The target is a nucleoside deoxyribosyltransferase from a viral metagenome. Its binding site combines helices and loops, with acidic side chains set among aromatic patches and exposed backbone.

Target sequence: MLKVYVAGKISADTPAEMFANIRRGIALTVDIIRLGHAPYPTFTNFLWSLHEEIPNETFYSMDLAWLASADVMVVVPEGHDQSFGVHELEVPLCEELGIPVCMGIEDFKDWLHKYELLHEKKS

Starting nanobody: QVQLQESGGGLVQAGGSLRLSCAASGTISKNYNMGWYRQAPGKERELVAGILSNGRAGYADSVKSRFTISRDNAKNTVYLQMNSLKPEDTAVYYCAAIYEYGPGGDYWGQGTQVTVSS

This is the structural model for those sequences.
């Protein structure tokens, strides 16, 4: 069972767009669950913010600690290039630590198929 | 409620410099990131530079080494120093305050036009 860090854009100009970003993150997370792996979806940080306003930097530190232990990062494609967290924090850490980065569910499925072939032995 | 106002845009020749300023009308929460985005006609809005409350800055690859973001918390102002400007830098530049994970949403300025002539 792989540990899969799920990243993507959450913030948006309107509440409707923000919820659309969160729904995309939830959908990707569920797809990873159905593939039999253990997702860490940063999209749940929205839930903590409903209780109190936690600083962005605290969320980043918390998320990067989990990312450092992940086997792979999967990014929601929509809006990712507008996310400071994805491009300035998460991707650079993956490069530093040699953690693979997949863009969306199809890229993850392709990567996973290759990974499974490399780690399986013929019986 | 925070209102953001950009200034310092204009017309400049290639190789020139501009300094953009973003003044906040209220207290900018330290929980927010500040950033500069730009949008050229027919293109999507893109992140140019961002700065965290602890001073950590990040830049798009297209502007690294040429642009510098800074903040003056006493003046409630964020700056973008743009050097070695290229025609490709022509865009409307927006200041933004981003709360990444909460229902509060983002705050955006009205934008300032930067035009770089060849």
């Amino acid at each position: 069972m792989l540990k899969v860090y799920v990243a993507g854009k959450i913030s948006a100009d309107t509440p409707a767009e923000m919820f659309a970003n969160i729904r995309r993150g939830i959908a990707l997370t569920v797809d990873i669950i159905r593939l039999g792996h253990a997702p860490y979806p940063t999209f749940t940080n929205f839930l903590w913010s409903l209780h109190e306003e936690i600083p962005n930097e605290t969320f980043y530190s918390m998320d990067l600690a989990w990312l450092a232990s992940a086997d792979v990062m999967v990014v929601v494609p929509e809006g990712h290039d507008q996310s400071f967290g994805v491009h300035e924090l998460e991707v650079p850490l993956c490069e530093e630590l040699g953690i693979p980065v997949c863009m969306g569910i199809e890229d993850f499925k392709d990567w996973l198929h290759k990974y499974e072939l490399l780690h399986e032995k013929k019986s | 409620q925070v209102q953001l106002q950009e200034s310092g845009g204009g017309l400049v020749q290639a190789g020139g410099s501009l300094r953009l300023s973003c003044a906040a009308s209220g207290t900018i929460s330290k929980n927010y990131n500040m950033g500069w985005y730009r949008q050229a006609p027919g293109k999507e809005r893109e992140l140019v530079a961002g700065i965290l409350s602890n001073g950590r800055a990040g830049y798009a690859d297209s502007v690294k080494s040429r642009f510098t973001i800074s903040r003056d918390n006493a003046k409630n102002t964020v700056y973008l120093q743009m050097n070695s400007l290229k025609p490709e830098d022509t865009a409307v530049y927006y200041c933004a305050a981003i709360y990444e994970y909460g229902p509060g949403g983002d705050y955006w300025g009205q934008g300032t036009q930067v035009t770089v002539s060849s």

Numbering runs sequentially along each chain and follows no antibody scheme. The nanobody's CDR loops gather around target Asn56, Glu57 and Tyr60, while its framework reaches target Asp13 and Phe84. All structures and effects on binding described here are computed, and none has been tested by experiment. Each design modifies the best one so far, called the parent.

N31D + Y32D + Y99F + D106R makes binding far less likely, by the model. Binder Tyr99 loses the hydroxyl that hydrogen-bonds to the backbone of target Ile54, and the new aspartates replace residues beside target Glu53. Lost bonding and charge repulsion are plausible causes, though no reliable complex emerges to inspect.

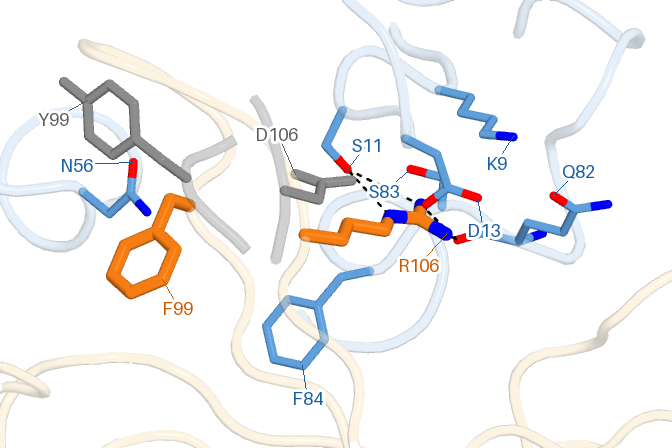
D106R and Y99F near target Asp13 and Asn56, with old side chains gray, new ones orange and target residues blue. Throughout, dashed lines are the polar contacts of just the one model drawn; a bond that most other predictions lack is treated as absent in the text.

With Y59F + Y99F + E100D + G102S, the modeled chance of binding falls sharply, and the nanobody finds no clear placement. The Tyr99 hydroxyl is again missing. The parent's Glu100 uses its backbone to bond to target Ser11 and Asn56, an arrangement that nearby CDR3 changes could distort.

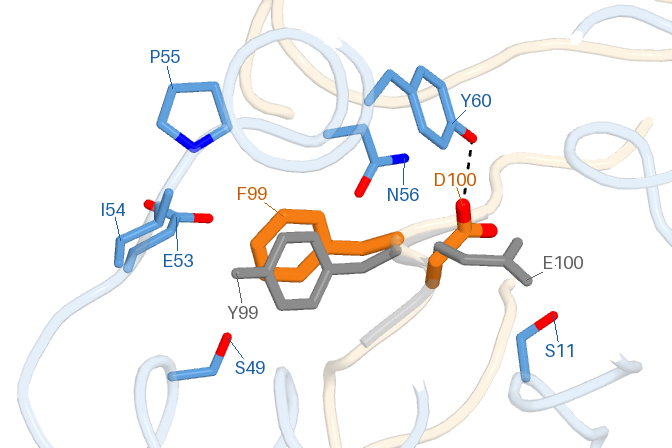
E100D and Y99F with target Ser11, Ile54 and Asn56.

The design L52H + S53Y + Y59N + I98Q is much less likely to bind in the model, which leaves its position uncertain. Binder Leu52 normally rests against target Glu57, Tyr60 and Phe84, while binder Ser53 hydrogen-bonds to that glutamate. Polar histidine may suit the aromatic patch poorly, and tyrosine may crowd the serine's place.

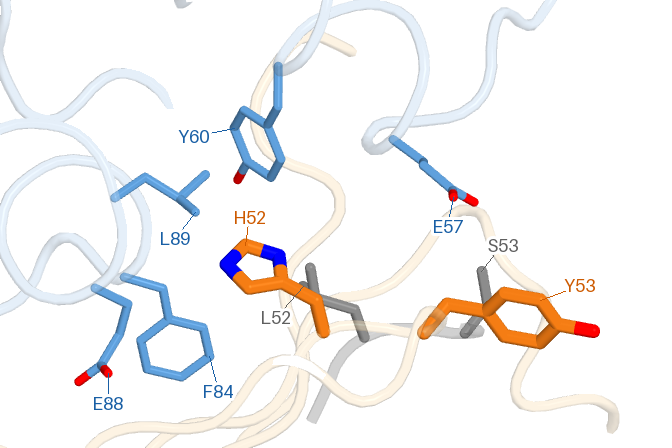
L52H and S53Y with target Glu57, Tyr60 and Phe84.

Y59N + E100R + D106Y also leaves predicted binding far less likely, with no dependable structure. Arginine reverses the charge at binder position 100, possibly repelling target Lys9, and tyrosine replaces the aspartate that bonds to the backbone of target Ala12.

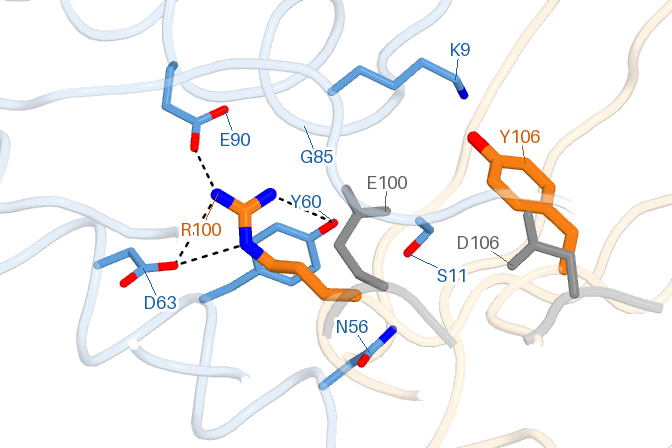
E100R and D106Y with target Lys9, Ser11 and Asn56.

G58K + G102K + P103I + D106I is about as likely to bind as the parent, by the model. Binder Lys58 bonds to the backbone of target Asp81, and binder Lys102 forms a salt bridge with target Glu53. The isoleucine at 103 trades target Phe46 and Leu50 for Pro15, Met18 and Phe19, while that at 106 lies against target Ser11 and Ala12. CDR1 loses its hydrogen bonds to Glu53, perhaps offsetting the gains, and the changes are dropped.

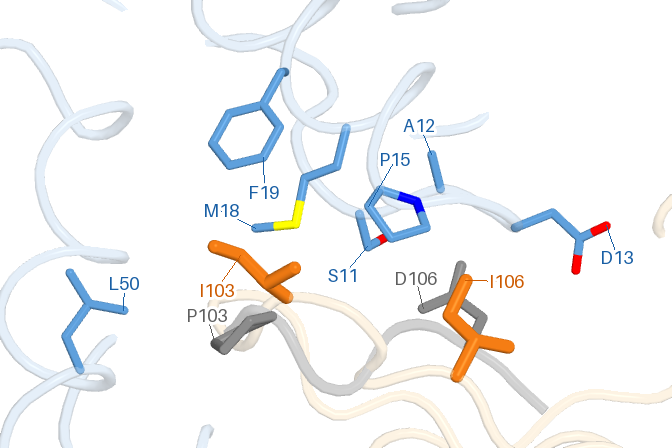
P103I and D106I with target Ser11, Ala12, Met18 and Phe19.

Y32H + I98V + D106G leaves the computed likelihood of binding essentially unchanged and is not kept. Histidine remains peripheral, and valine preserves the backbone bond to target Asn56. Glycine gives up the bond to target Ala12 but removes a negative charge beside target Asp13, effects that may cancel.

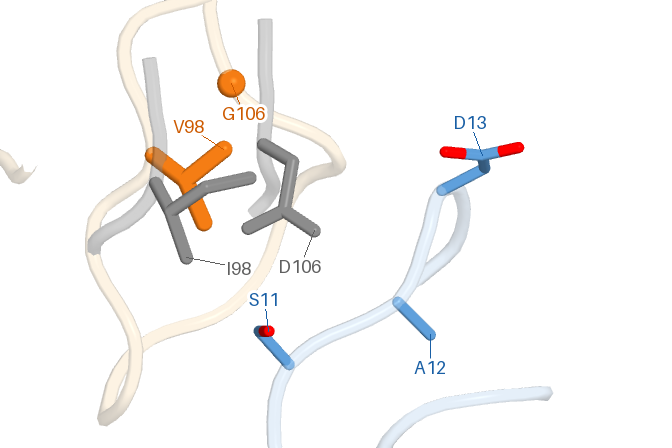
I98V and D106G with target Ser11, Ala12 and Asp13.

After Y32L + G102S, the model finds binding much less likely and settles on no clear complex. Binder Tyr32 only grazes target Glu53 and Asn56, as binder Gly102 does target Met18, Phe46 and Ser49. These contacts do not explain the loss.

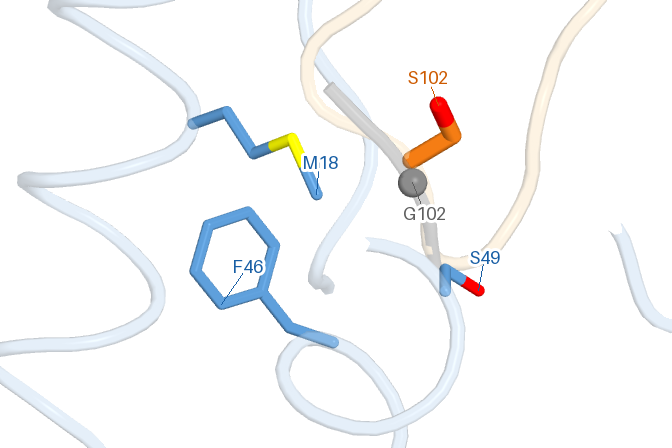
G102S with target Met18, Phe46 and Ser49.

N33L + S53N + N54R is neither more nor less likely to bind, by the model, so the parent stands. Leucine exchanges hydrogen bonds to target Asn56 and Tyr60 for nonpolar contact with target Phe84, and CDR2 gives up its bonds to target Glu57. A new salt bridge between binder Glu100 and target Lys9 may compensate.

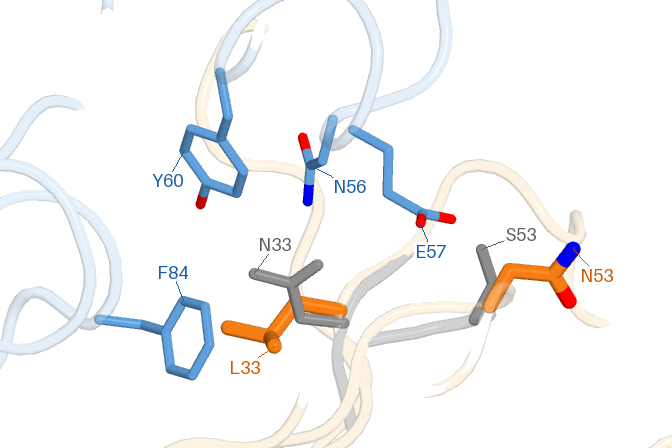
N33L and S53N with target Asn56, Glu57, Tyr60 and Phe84.

For N33G + S53H, predicted binding is far less likely and the placement doubtful. Glycine offers neither asparagine's bonds to target Asn56 and Tyr60 nor leucine's substitute packing. Histidine may also fit poorly where serine bonds to target Glu57.

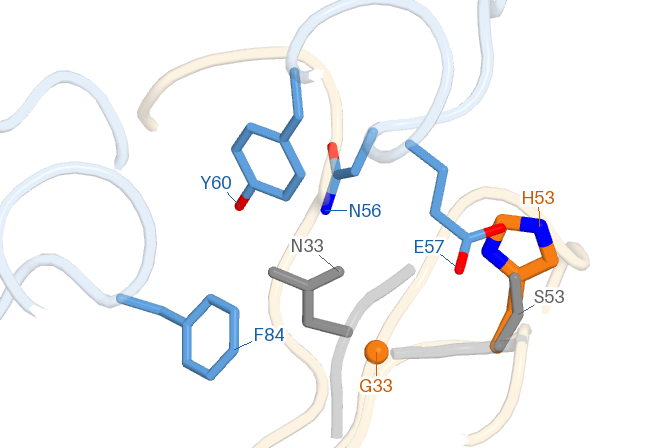
N33G and S53H laid onto the parent's pose, with target Asn56, Glu57 and Tyr60.

N31P + N54D is less likely to bind, by the model, and yields no trustworthy complex. Proline lacks an amide hydrogen, which could disrupt the backbone pairing of binder Asn31 with target Asn56. Aspartate introduces like charge where binder Asn54 bonds to target Glu57.

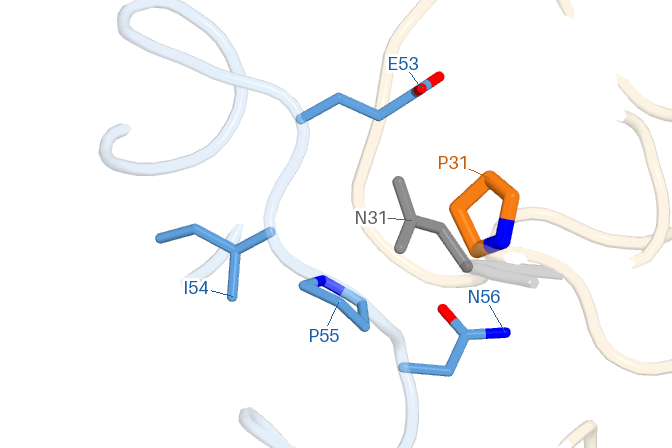
N31P with target Glu53, Pro55 and Asn56.

The model judges I98V + E100Y + P103A + D106Y much less likely to bind and cannot place it reliably. Alanine offers less surface than proline to target Phe46 and Leu50, and the tyrosines may crowd the loop around target Ser11. I98V, tolerated earlier, is a weaker suspect.

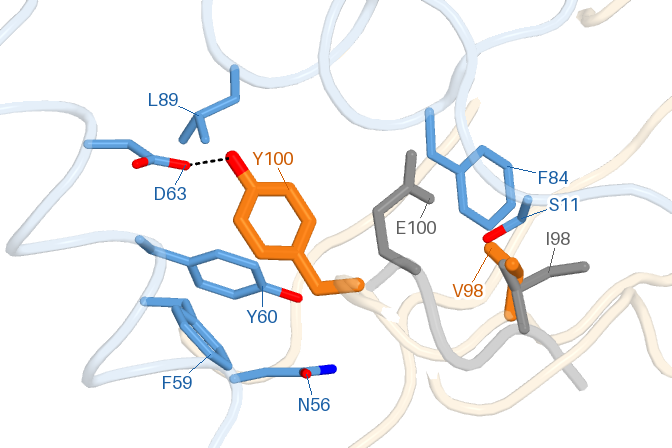
E100Y and I98V with target Ser11, Asn56 and Tyr60.

G58H + I98V + Y99F + D106E greatly lowers the computed likelihood of binding, leaving the geometry unresolved. Phenylalanine again cannot supply a hydroxyl to target Ile54, while glutamate retains negative charge near target Asp13. Y99F recurs in poor designs, but always alongside other changes.

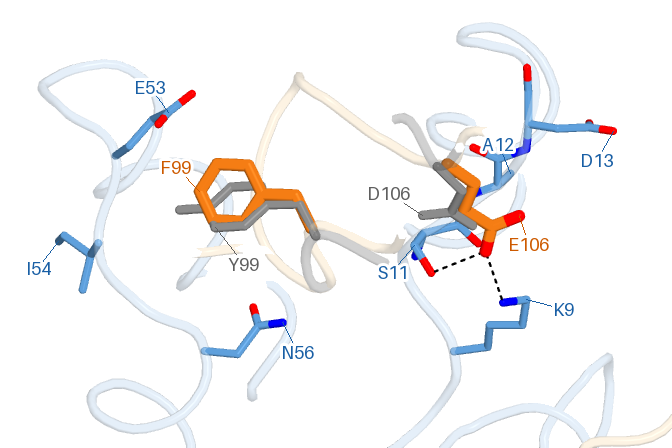
Y99F and D106E with target Asp13, Glu53 and Ile54.

N33E + A57T + D106N is more likely to bind, by the model, and becomes the parent. Binder Glu33 keeps the bonds to target Asn56 and Tyr60 and reaches target Phe84, which the new threonine brushes. Binder Asn106 loses the bond to target Ala12 but removes the like charge near target Asp13. Elsewhere, binder Glu100 pairs with target Lys9. Better charge matching may contribute, though no change is isolated.

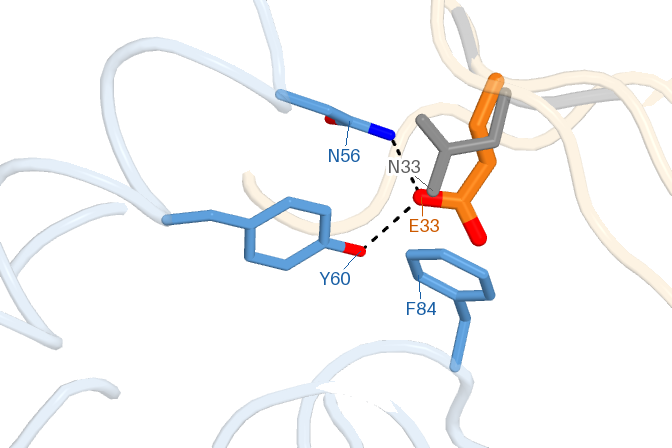
N33E with target Asn56, Tyr60 and Phe84.

Against this parent, G50R + S53G + G102P + P103F is predicted to be far less likely to bind and has no convincing placement. Arginine adds bulk near target Phe84. Shifting the proline from position 103 to 102 may reshape the CDR3 turn that meets target Phe46 and Leu50.

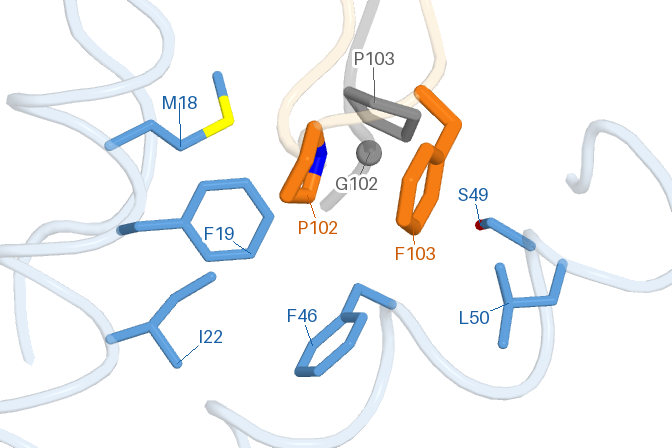
G102P and P103F with target Met18, Phe46 and Leu50.

K30R + N31I + E33D + S53P makes binding more likely in the model, and all are carried forward. Binder Arg30, replacing a lysine without steady contact, forms a salt bridge with target Glu57 and bonds to the adjoining backbone. Binder Ile31 loses the hydrogen bonds to target Glu53 but retains backbone pairing with target Asn56. The shorter Asp33 still bonds to target Asn56 and Tyr60, now leaning on Tyr60 instead of Phe84. Binder Pro53 turns a glancing contact into packing against target Glu57 and Tyr60.

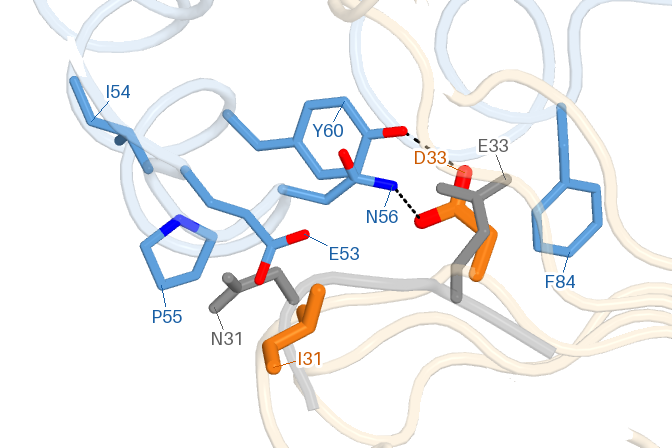
N31I and E33D with target Glu53, Asn56 and Tyr60.

With D33E + G50L + L52F + T57E, modeled binding becomes much less likely and the complex uncertain. Glutamate at 33 served in an earlier parent, so suspicion falls more on the others. Larger residues at 50 and 52 may crowd target Phe84, and the new acid at 57 may repel target Glu88.

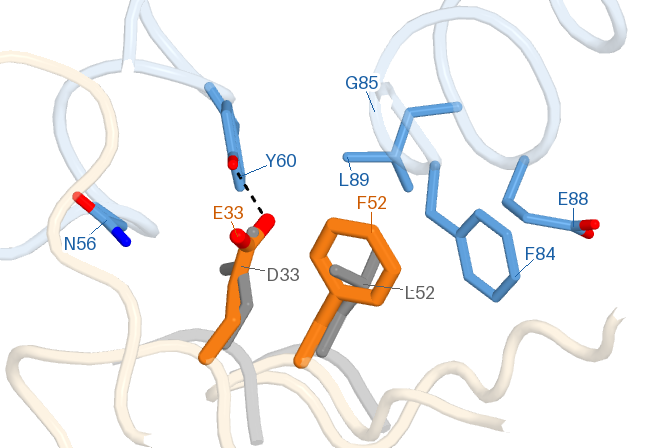
L52F and D33E with target Tyr60, Phe84 and Leu89.

N54S + G104V is more likely to bind, by the model, and is retained. Where the parent's Asn54 only skims target Glu57, serine bonds to it through both backbone and side chain. Valine adds packing against target Glu53 where glycine had no steady contact. Binder Arg45 regains a salt bridge with target Asp13, although binder Arg30 loses its backbone bonds.

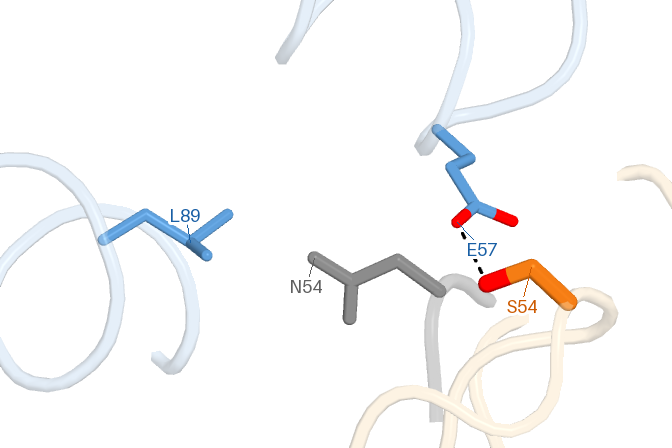
N54S with target Glu57 and Leu89.

This last design is the best overall, carrying K30R + N31I + N33D + S53P + N54S + A57T + G104V + D106N. By the model it is far more likely to bind than the starting nanobody, although its interface is predicted with only moderate confidence.

Final sequence: QVQLQESGGGLVQAGGSLRLSCAASGTISRIYDMGWYRQAPGKERELVAGILPSGRTGYADSVKSRFTISRDNAKNTVYLQMNSLKPEDTAVYYCAAIYEYGPVGNYWGQGTQVTVSS

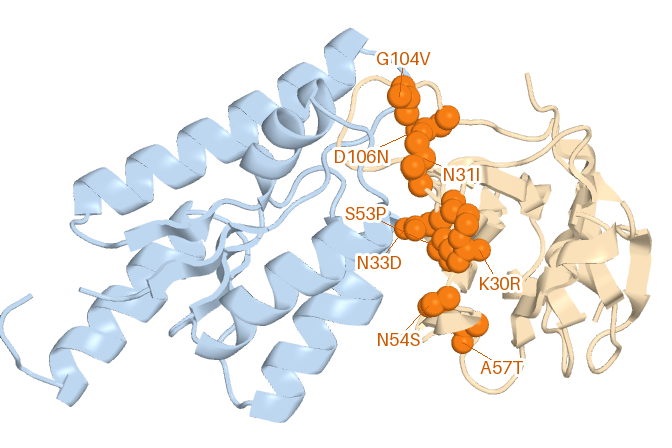
The final complex, with the target pale blue, the binder pale orange and side chains that differ from the start as orange spheres.

The predictions favor a binder that surrounds target Asn56, Glu57 and Tyr60 with hydrogen bonds and compact packing. On the binder, that means an acceptor such as aspartate at 33, a backbone free to pair at 31, leucine at 52, proline at 53 and a small donor such as serine at 54. In CDR3, they favor keeping Tyr99 for the backbone of target Ile54, Glu100 for the loop around target Ser11, and Tyr101, never varied, against target Ile10, Phe59 and Tyr60. Modest nonpolar side chains suit positions 103 and 104, and a neutral, nonaromatic one suits 106.

The predictions disfavor designs that remove the Tyr99 hydroxyl, replace binder Glu100, put aromatic rings at 52 or 53, or add acids facing target Glu53, Glu57 or Glu88. Because every design combines changes, these preferences remain inferences about the individual positions.